Engineer: The target is thiosulfate sulfurtransferase: MTSSNEILTTAKQRGQNDHLPYAGAVTPNEAFSLLESDVATILVDVRTNAERDWVGRVAIREPQHAAVQWSQYPGGVQNPDFLAQLAQVAEKGTPLLFLCRSGVRSQHAAKLATENGYSNCFNILEGFEGDKDNNGHRKNVNGWCKAGLPWSGA
The starting binder is: QQYISPEDLFYQLLRSASPEEREEYSREFQEHEARRAARRRERERRAGRGRSPAEARWEEREQDDQDDEELDQIAYQLQQEMRREQ

Predicted structure:
């Protein structure tokens, strides 16, 4: 099994190789391993409350789960309270793994947090549901659910 | 079945909704479809300006996520109205 030090090294190397504006990126399996091995690591789910209610959410230790919406509704604009809400669930040095549906919003969230002094931000590649397949269905190509990781849902 | 699309979820709720809710949320869905179509036309216009294949794939993923996020929110609002009326 890959150690947490090897996972973090790989994640940071992705950050350097791809010139990411945050510390690095992890796959869903790597994210789960980090969460299991280090109780200080927090997963920040930046999906909407509606998405968590309908689609489901990761099943991890509750103290390690944070929900901070990237979008605000009505309107769908970026949540202007995102940083204030993030500060309620994490310190600036906390290892943060950002999750969304397929990895796009979580990349933006990791970038914004990094720009504001959070030094250990990682994007979870592929997200919770992953990409749509040829039939327009999710959870069949990649993502947390496709990886067989624990989740509960609708 | 592990996957239910936002559209499938919306129609499941709509079948149980009142006639007034069905009329209102059918209009909301039509407006959503119009917004989705407008976003896709803009993406296609920008792709014709020499965007790389990798940039186009990323942009498509972002648009797919936005479309699904919006429809999930519409479905959520309908469910909240249905629950309030019980």
């Amino acid at each position: 099994m890959t150690s947490s030090n090897e996972i973090l090294t790989t994640a940071k190397q992705r950050g350097q190789n791809d010139h990411l504006p945050y510390a690095g990126a992890v796959t869903p399996n790597e994210a789960f391993s980090l969460l299991e091995s280090d109780v200080a690591t927090i997963l920040v789910d930046v999906r909407t409350n509606a998405e968590r209610d309908w689609v489901g959410r990761v099943a991890i230790r509750e103290p390690q789960h944070a929900a901070v919406q990237w979008s605000q509704y009505p309107g769908g604009v970026q949540n202007p309270d995102f940083l204030a809400q993030l500060a309620q669930v994490a310190e600036k040095g906390t290892p943060l793994l950002f999750l969304c549906r397929s990895g796009v919003r979580s990349q933006h969230a990791a970038k914004l947090a990094t720009e504001n002094g959070y030094s250990n931000c990682f994007n979870i590649l592929e997200g919770f549901e992953g990409d749509k397949d040829n039939n327009g269905h999710r959870k069949n190509v990649n993502g947390w659910c496709k990886a067989g990781l624990p989740w509960s849902g609708a | 079945q592990q996957y239910i699309s936002p559209e499938d979820l919306f129609y499941q709720l709509l079948r149980s909704a009142s006639p007034e809710e069905r009329e209102e949320y059918s209009r909301e869905f039509q407006e959503h479809e119009a917004r989705r179509a407008a976003r896709r036309r803009e993406r296609e216009r920008r792709a014709g300006r020499g965007r790389s294949p990798a940039e186009a794939r990323w942009e498509e993923r972002e648009q797919d996520d936005q479309d699904d996020e919006e429809l999930d929110q519409i479905a959520y609002q309908l469910q909240q109205e249905m629950r309030r009326e019980q």

Analyst: Every structure and binding outcome here is predicted from a model of the interface, not measured.

Engineer: How would L9D/D72V/Q73D/Y76E change the binder's engagement with the target?

Analyst: It weakens predicted engagement sharply. Binder Val72 gives up aspartate's salt bridge to target Arg101, and binder Glu76 puts negative charge beside target Asp53. Both probably cost more than valine's new packing returns.

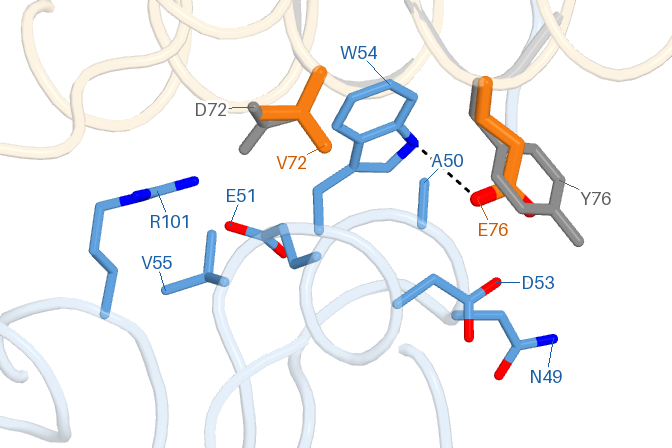
Y76E and D72V near target Asp53, Trp54 and Arg101, with old side chains gray, new ones orange and target residues blue. Only one of the repeated predictions is pictured each time, with dashes for its possible hydrogen bonds; the description keeps to bonds found in a majority of the models.

Engineer: Does E62Y/E69N/E70L/Q73E bind more tightly than the parent, our starting design?

Analyst: No, predicted binding is far weaker, with no reliable placement. The parent's Glu69 hydrogen-bonds to target Ser71 and Tyr73 and pairs with Arg105. Shorter, neutral asparagine probably can't maintain that network.

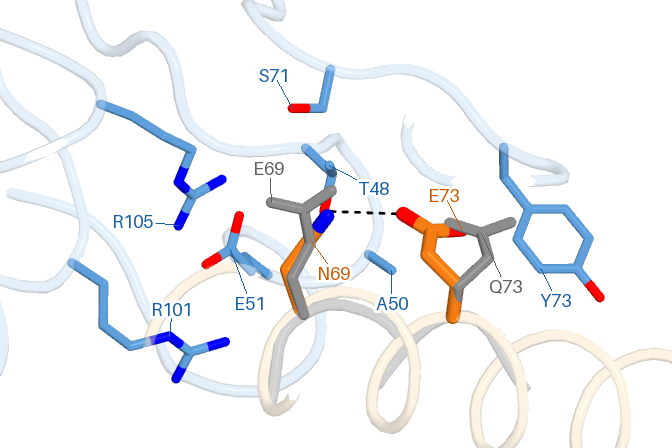
E69N and Q73E near target Ser71, Tyr73 and Arg105.

Engineer: Would L9R/R61H/D68S/E69N hurt how this binder sticks?

Analyst: Yes, it's predicted to hurt badly. The binder shifts and loses salt bridges from position 61 to target Asp131, from 68 to Lys132 and Arg138, and from 69 to Arg105. Its Asn69 hydrogen-bonds to target Arg101 instead, apparently a poor substitute.

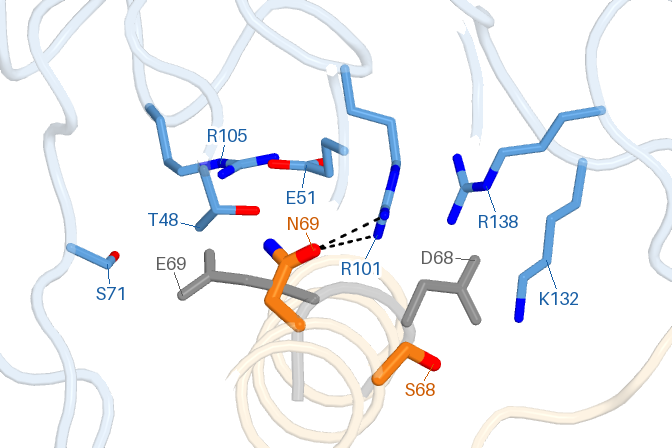
E69N and D68S near target Arg101, Lys132 and Arg138.

Engineer: Would L9F/E62W/E69G/Q79E be a gain or a loss?

Analyst: A predicted loss. Binder Trp62 extends its packing from target Val104 to Arg105 and His108, but Gly69 has no side chain for glutamate's polar bonds. Binder Glu79 also sits near target Asp53, which likely repels it.

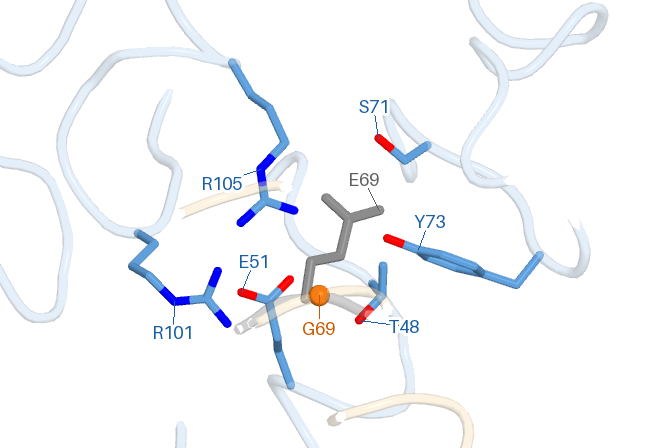
E69G near target Ser71, Tyr73 and Arg105.

Engineer: What does R61F/E69Y/Q79K do to engagement?

Analyst: It greatly weakens it in the model. Binder Tyr69 keeps a hydrogen bond to target Ser71 but lacks the charge to pair with Arg105. Binder Phe61 loses the bridge to target Asp131 and only grazes Val104. Rings seem poor replacements for these charges.

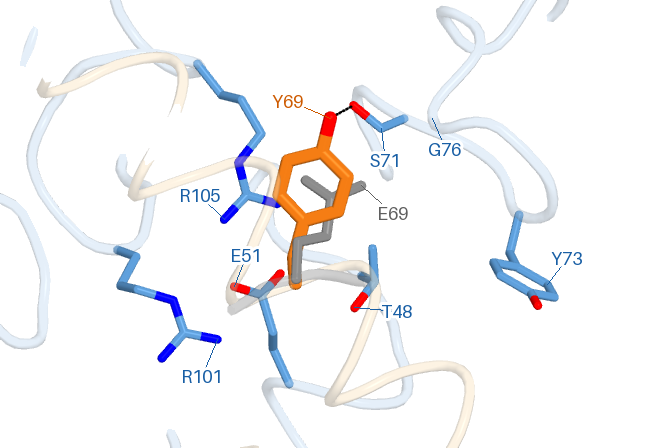
E69Y near target Glu51, Ser71 and Arg105.

Engineer: Is D72K/Q73Y/Y76R a tighter binder than the parent?

Analyst: No, it's predicted to be much weaker, and its position is uncertain. The parent's Asp72 pairs with target Arg101, which lysine could repel. The binder also loses the Tyr76 ring that rests against target Ala50, Asp53 and Trp54.

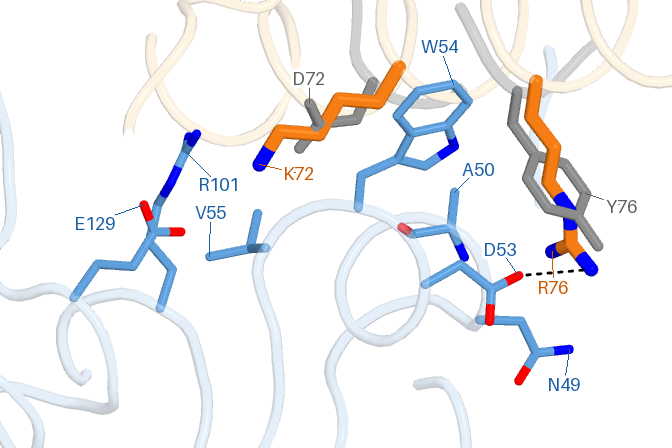
Y76R and D72K near target Asp53, Trp54 and Arg101.

Engineer: Would L9Y/E62M/Q73F hurt binding?

Analyst: No, it should help, according to the prediction, and this mutant becomes the parent. Binder Phe73, in the third helix, packs against target Tyr73 and Pro74, where glutamine reached only Tyr73. A ring plausibly suits that largely nonpolar surface. Binder Tyr9 and Met62 keep their predecessors' partners, target Trp54 and Val104.

The binder also regroups around target Trp54: Ile4 and Pro6 move in and Asp72 hydrogen-bonds to it, while Leu13, Tyr76 and Gln79 let go. No single change can take the credit.

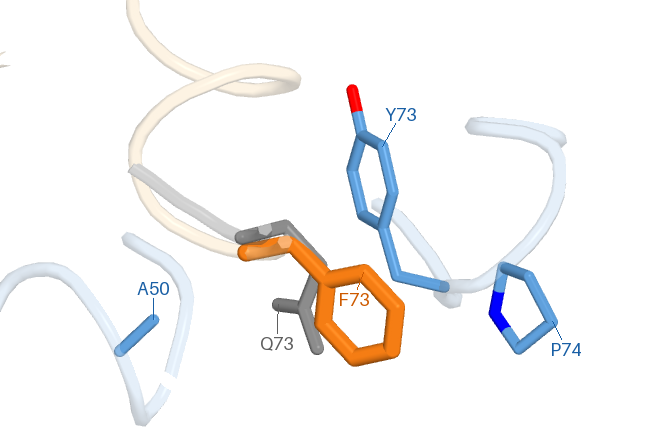
Q73F near target Tyr73 and Pro74.

Engineer: On that new parent, is Y9V/D64S/D72L a gain or a loss?

Analyst: A large predicted loss, although binder Ser64 hydrogen-bonds to target Lys132 and Arg138. Binder Leu72 packs but forfeits the bridge to target Arg101 and the hydrogen bond to Trp54. With the smaller Val9, binder Ile4 and Pro6 also leave that tryptophan.

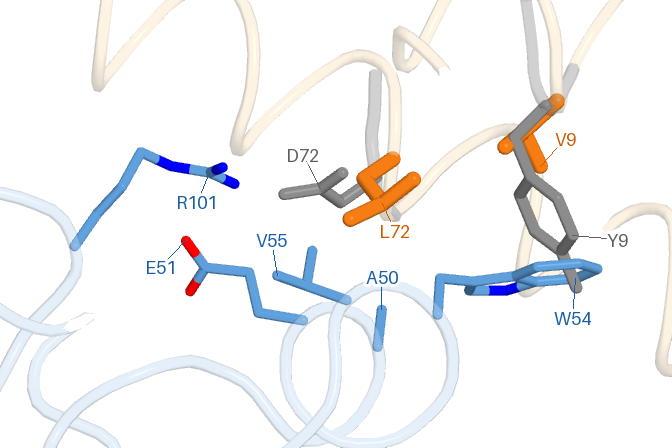
D72L and Y9V near target Trp54 and Arg101.

Engineer: How would Y9N/R61I/D64Y/D65E affect engagement?

Analyst: Predicted engagement falls steeply, with no dependable arrangement to inspect. Binder Ile61 can't reproduce arginine's pairing with target Asp131, and Asn9 offers target Trp54 no ring. Either could contribute.

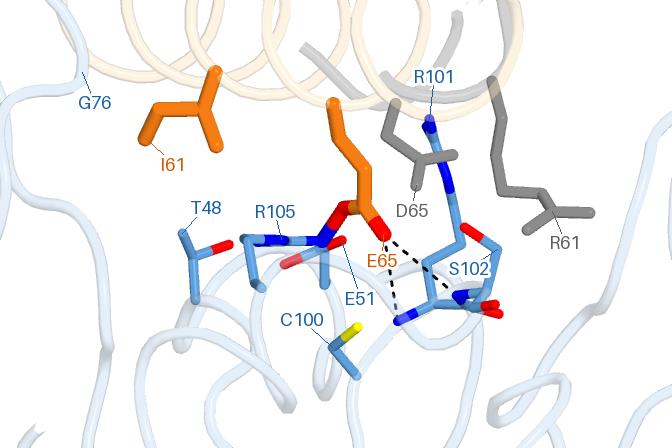
D65E and R61I near target Arg101, Ser102 and Arg105.

Engineer: Does Y3K/R61F/D65E/Y76W hold on more tightly?

Analyst: No, modelled binding is far weaker. Binder Glu65 preserves aspartate's bonds to target Ser102 and Arg138, and Trp76 adds a hydrogen bond to target Asp53. The likelier costs are binder Phe61 losing target Asp131, and Lys3 trading tyrosine's packing on target His137 and Arg138 for Lys139.

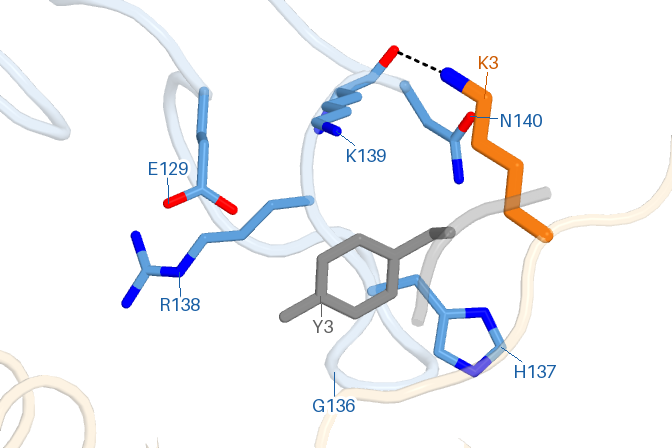
Y3K near target His137, Arg138 and Lys139.

Engineer: Would D65L/E69D/D72G/R83N do harm?

Analyst: Yes, severe harm is predicted, and the binder finds no convincing fit. Its Leu65 and Gly72 remove the acids that paired with target Arg138 and Arg101, while Asp69 shortens the one serving Arg105. That probably undermines its hold on this basic patch.

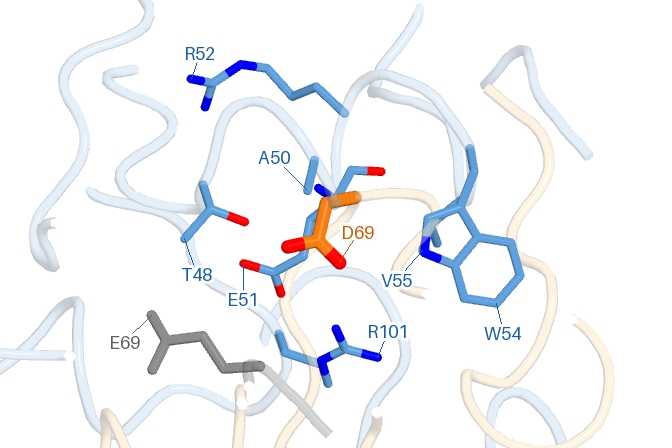
E69D near target Thr48, Glu51 and Arg101, with the mutant laid onto the parent's pose.

Engineer: Gain or loss for Y3L/P6R/E69H?

Analyst: A heavy predicted loss, without a trustworthy docking. The mutant replaces the Tyr3 ring against target His137, the Pro6 against target Trp54 and the acid facing target Arg105. I can't separate their effects.

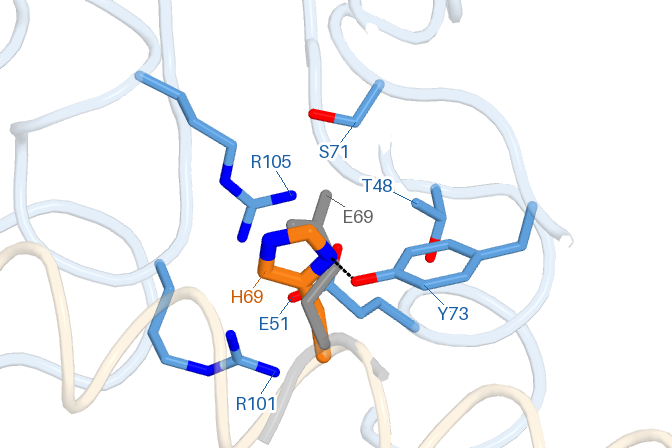
E69H near target Ser71, Tyr73 and Arg105.

Engineer: How does engagement respond to Y3W/W58I/R61H/D68Q?

Analyst: It's predicted to drop drastically, leaving the placement unresolved. The parent's Trp58 covers target Val104 and Gln107, and isoleucine offers less surface. Binder His61 and Gln68 also remove the charged partners of target Asp131, Lys132 and Arg138.

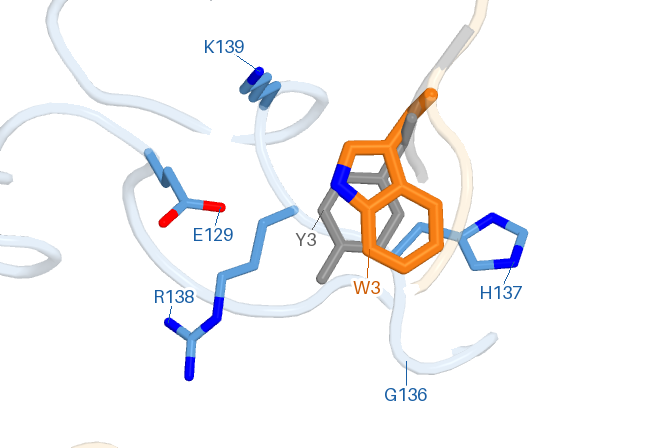
Y3W near target His137, Arg138 and Lys139.

Engineer: Would Q1D/D65N/E69D/E70R bind more tightly?

Analyst: No, far more weakly by prediction, and the model settles on no pose. Binder Asn65 keeps aspartate's shape without the charge that pairs with target Arg138. Binder Arg70 adds positive charge beside the shortened Asp69, possibly compounding the problem.

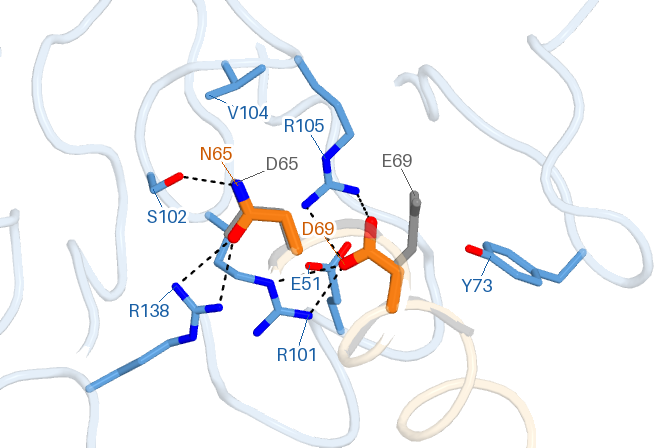
E69D and D65N near target Ser102, Arg105 and Arg138.

Engineer: Does Y3E/I4A/R61F hurt?

Analyst: Yes, the predicted damage is large. Binder Glu3 abandons target His137 and Arg138, while Ala4 and Pro6 come off target Trp54, suggesting the binder's N-terminal end needs bulk. Its Phe61 again loses target Asp131.

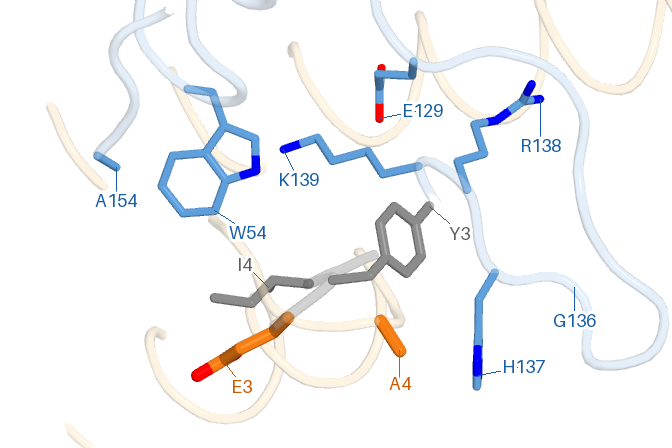
Y3E and I4A near target Trp54, His137 and Arg138.

Engineer: Where does Q1R/S5M/E69D/E70Y land, gain or loss?

Analyst: A big predicted loss, despite binder Arg1 reaching target Trp151 and Met5 reaching target His137. Binder Asp69 bridges to target Arg101 and Arg105 but loses the hydrogen bonds to Ser71 and Tyr73, so length may matter alongside charge. Binder Ile4 and Pro6 also slip off target Trp54.

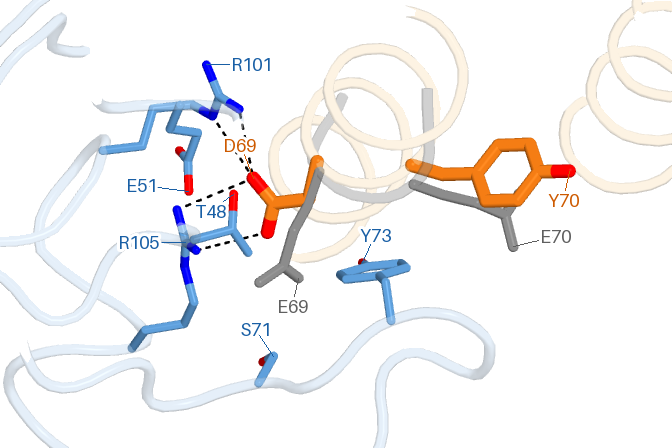
E69D and E70Y near target Ser71, Tyr73 and Arg105.

Engineer: What would P6T/R61K/D65E/E69M do to engagement?

Analyst: Weaken it greatly, the model says, with no credible bound structure. Binder Lys61 and Glu65 keep their charges but alter their reach. Binder Met69 is about as long as glutamate, yet can't form a salt bridge with target Arg105.

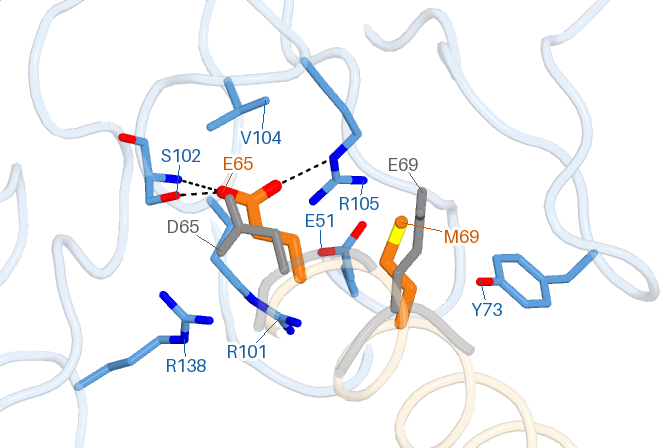
E69M and D65E near target Ser102, Arg105 and Arg138.

Engineer: Does E60R/M62E/Y76W/Q79R bind more tightly than the parent?

Analyst: Yes, it's predicted to, and these changes are kept. Binder Arg79 forms a salt bridge with target Asp53, which glutamine only brushed. That's the likeliest reason, though it isn't isolated. Binder Trp76 packs on target Ala50 and Asp53 as tyrosine did, the restored Glu62 still meets target Val104, and Arg60 makes no lasting contact.

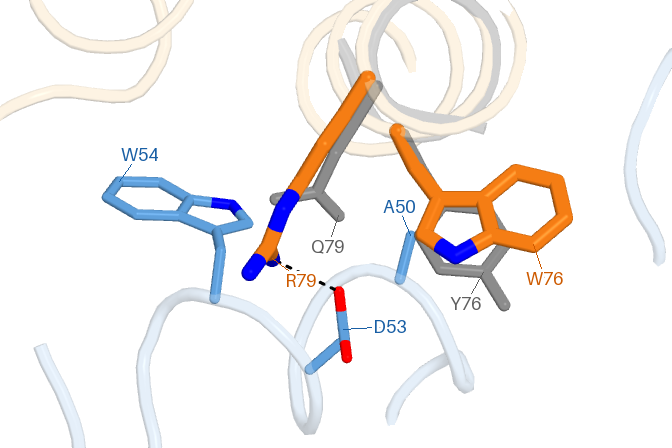
Y76W and Q79R near target Ala50, Asp53 and Trp54.

Engineer: Which design comes out best overall?

Analyst: That mutant, which differs from the start by L9Y/E60R/Q73F/Y76W/Q79R and has a confidently predicted interface: QQYISPEDYFYQLLRSASPEEREEYSREFQEHEARRAARRRERERRAGRGRSPAEARWERREQDDQDDEELDFIAWQLRQEMRREQ

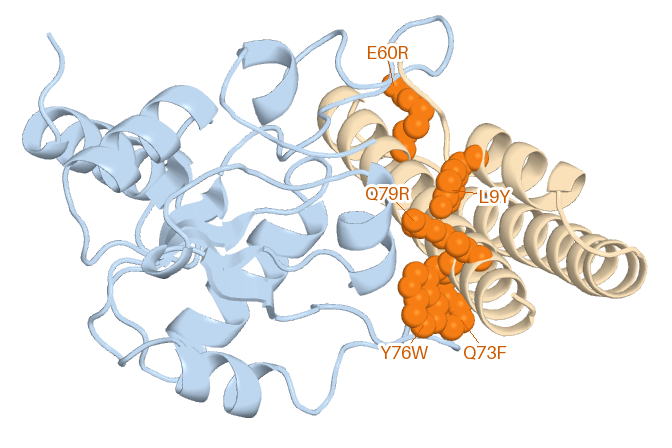
The final complex, with the target pale blue, the binder pale orange and side chains that differ from the start as orange spheres.

Engineer: So what does this target want from a binder?

Analyst: The predictions favor matched charges along the binder's third helix. Its Asp65 and Asp68 meet target Arg138, with Asp68 also reaching Lys132. Binder Glu69 serves target Ser71, Tyr73 and Arg105, and binder Asp72 serves target Arg101 and Trp54. At either end of that acidic stretch, binder Arg61 and Arg79 pair with target Asp131 and Asp53. Lysine at 79, in a different mutant, makes no such bridge.

Around those charges, they favor rings and nonpolar bulk: binder Tyr3 on target His137 and Arg138, binder Ile4, Pro6 and Tyr9 on target Trp54, binder Trp58 on target Val104, binder Phe73 on target Tyr73 and Pro74, and binder Trp76 on target Ala50. Binder position 62 accepts glutamate or methionine.

Avoid placing acids beside target Asp53, stripping bulk from the binder's N-terminal end, or trading salt bridges for packing. Every mutant that replaces binder Arg61, Asp65, Glu69 or Asp72 fares worse, even when the charge is preserved. Each carries other changes too, so those positions' importance is inferred, but the predictions favor leaving them intact and improving the edges.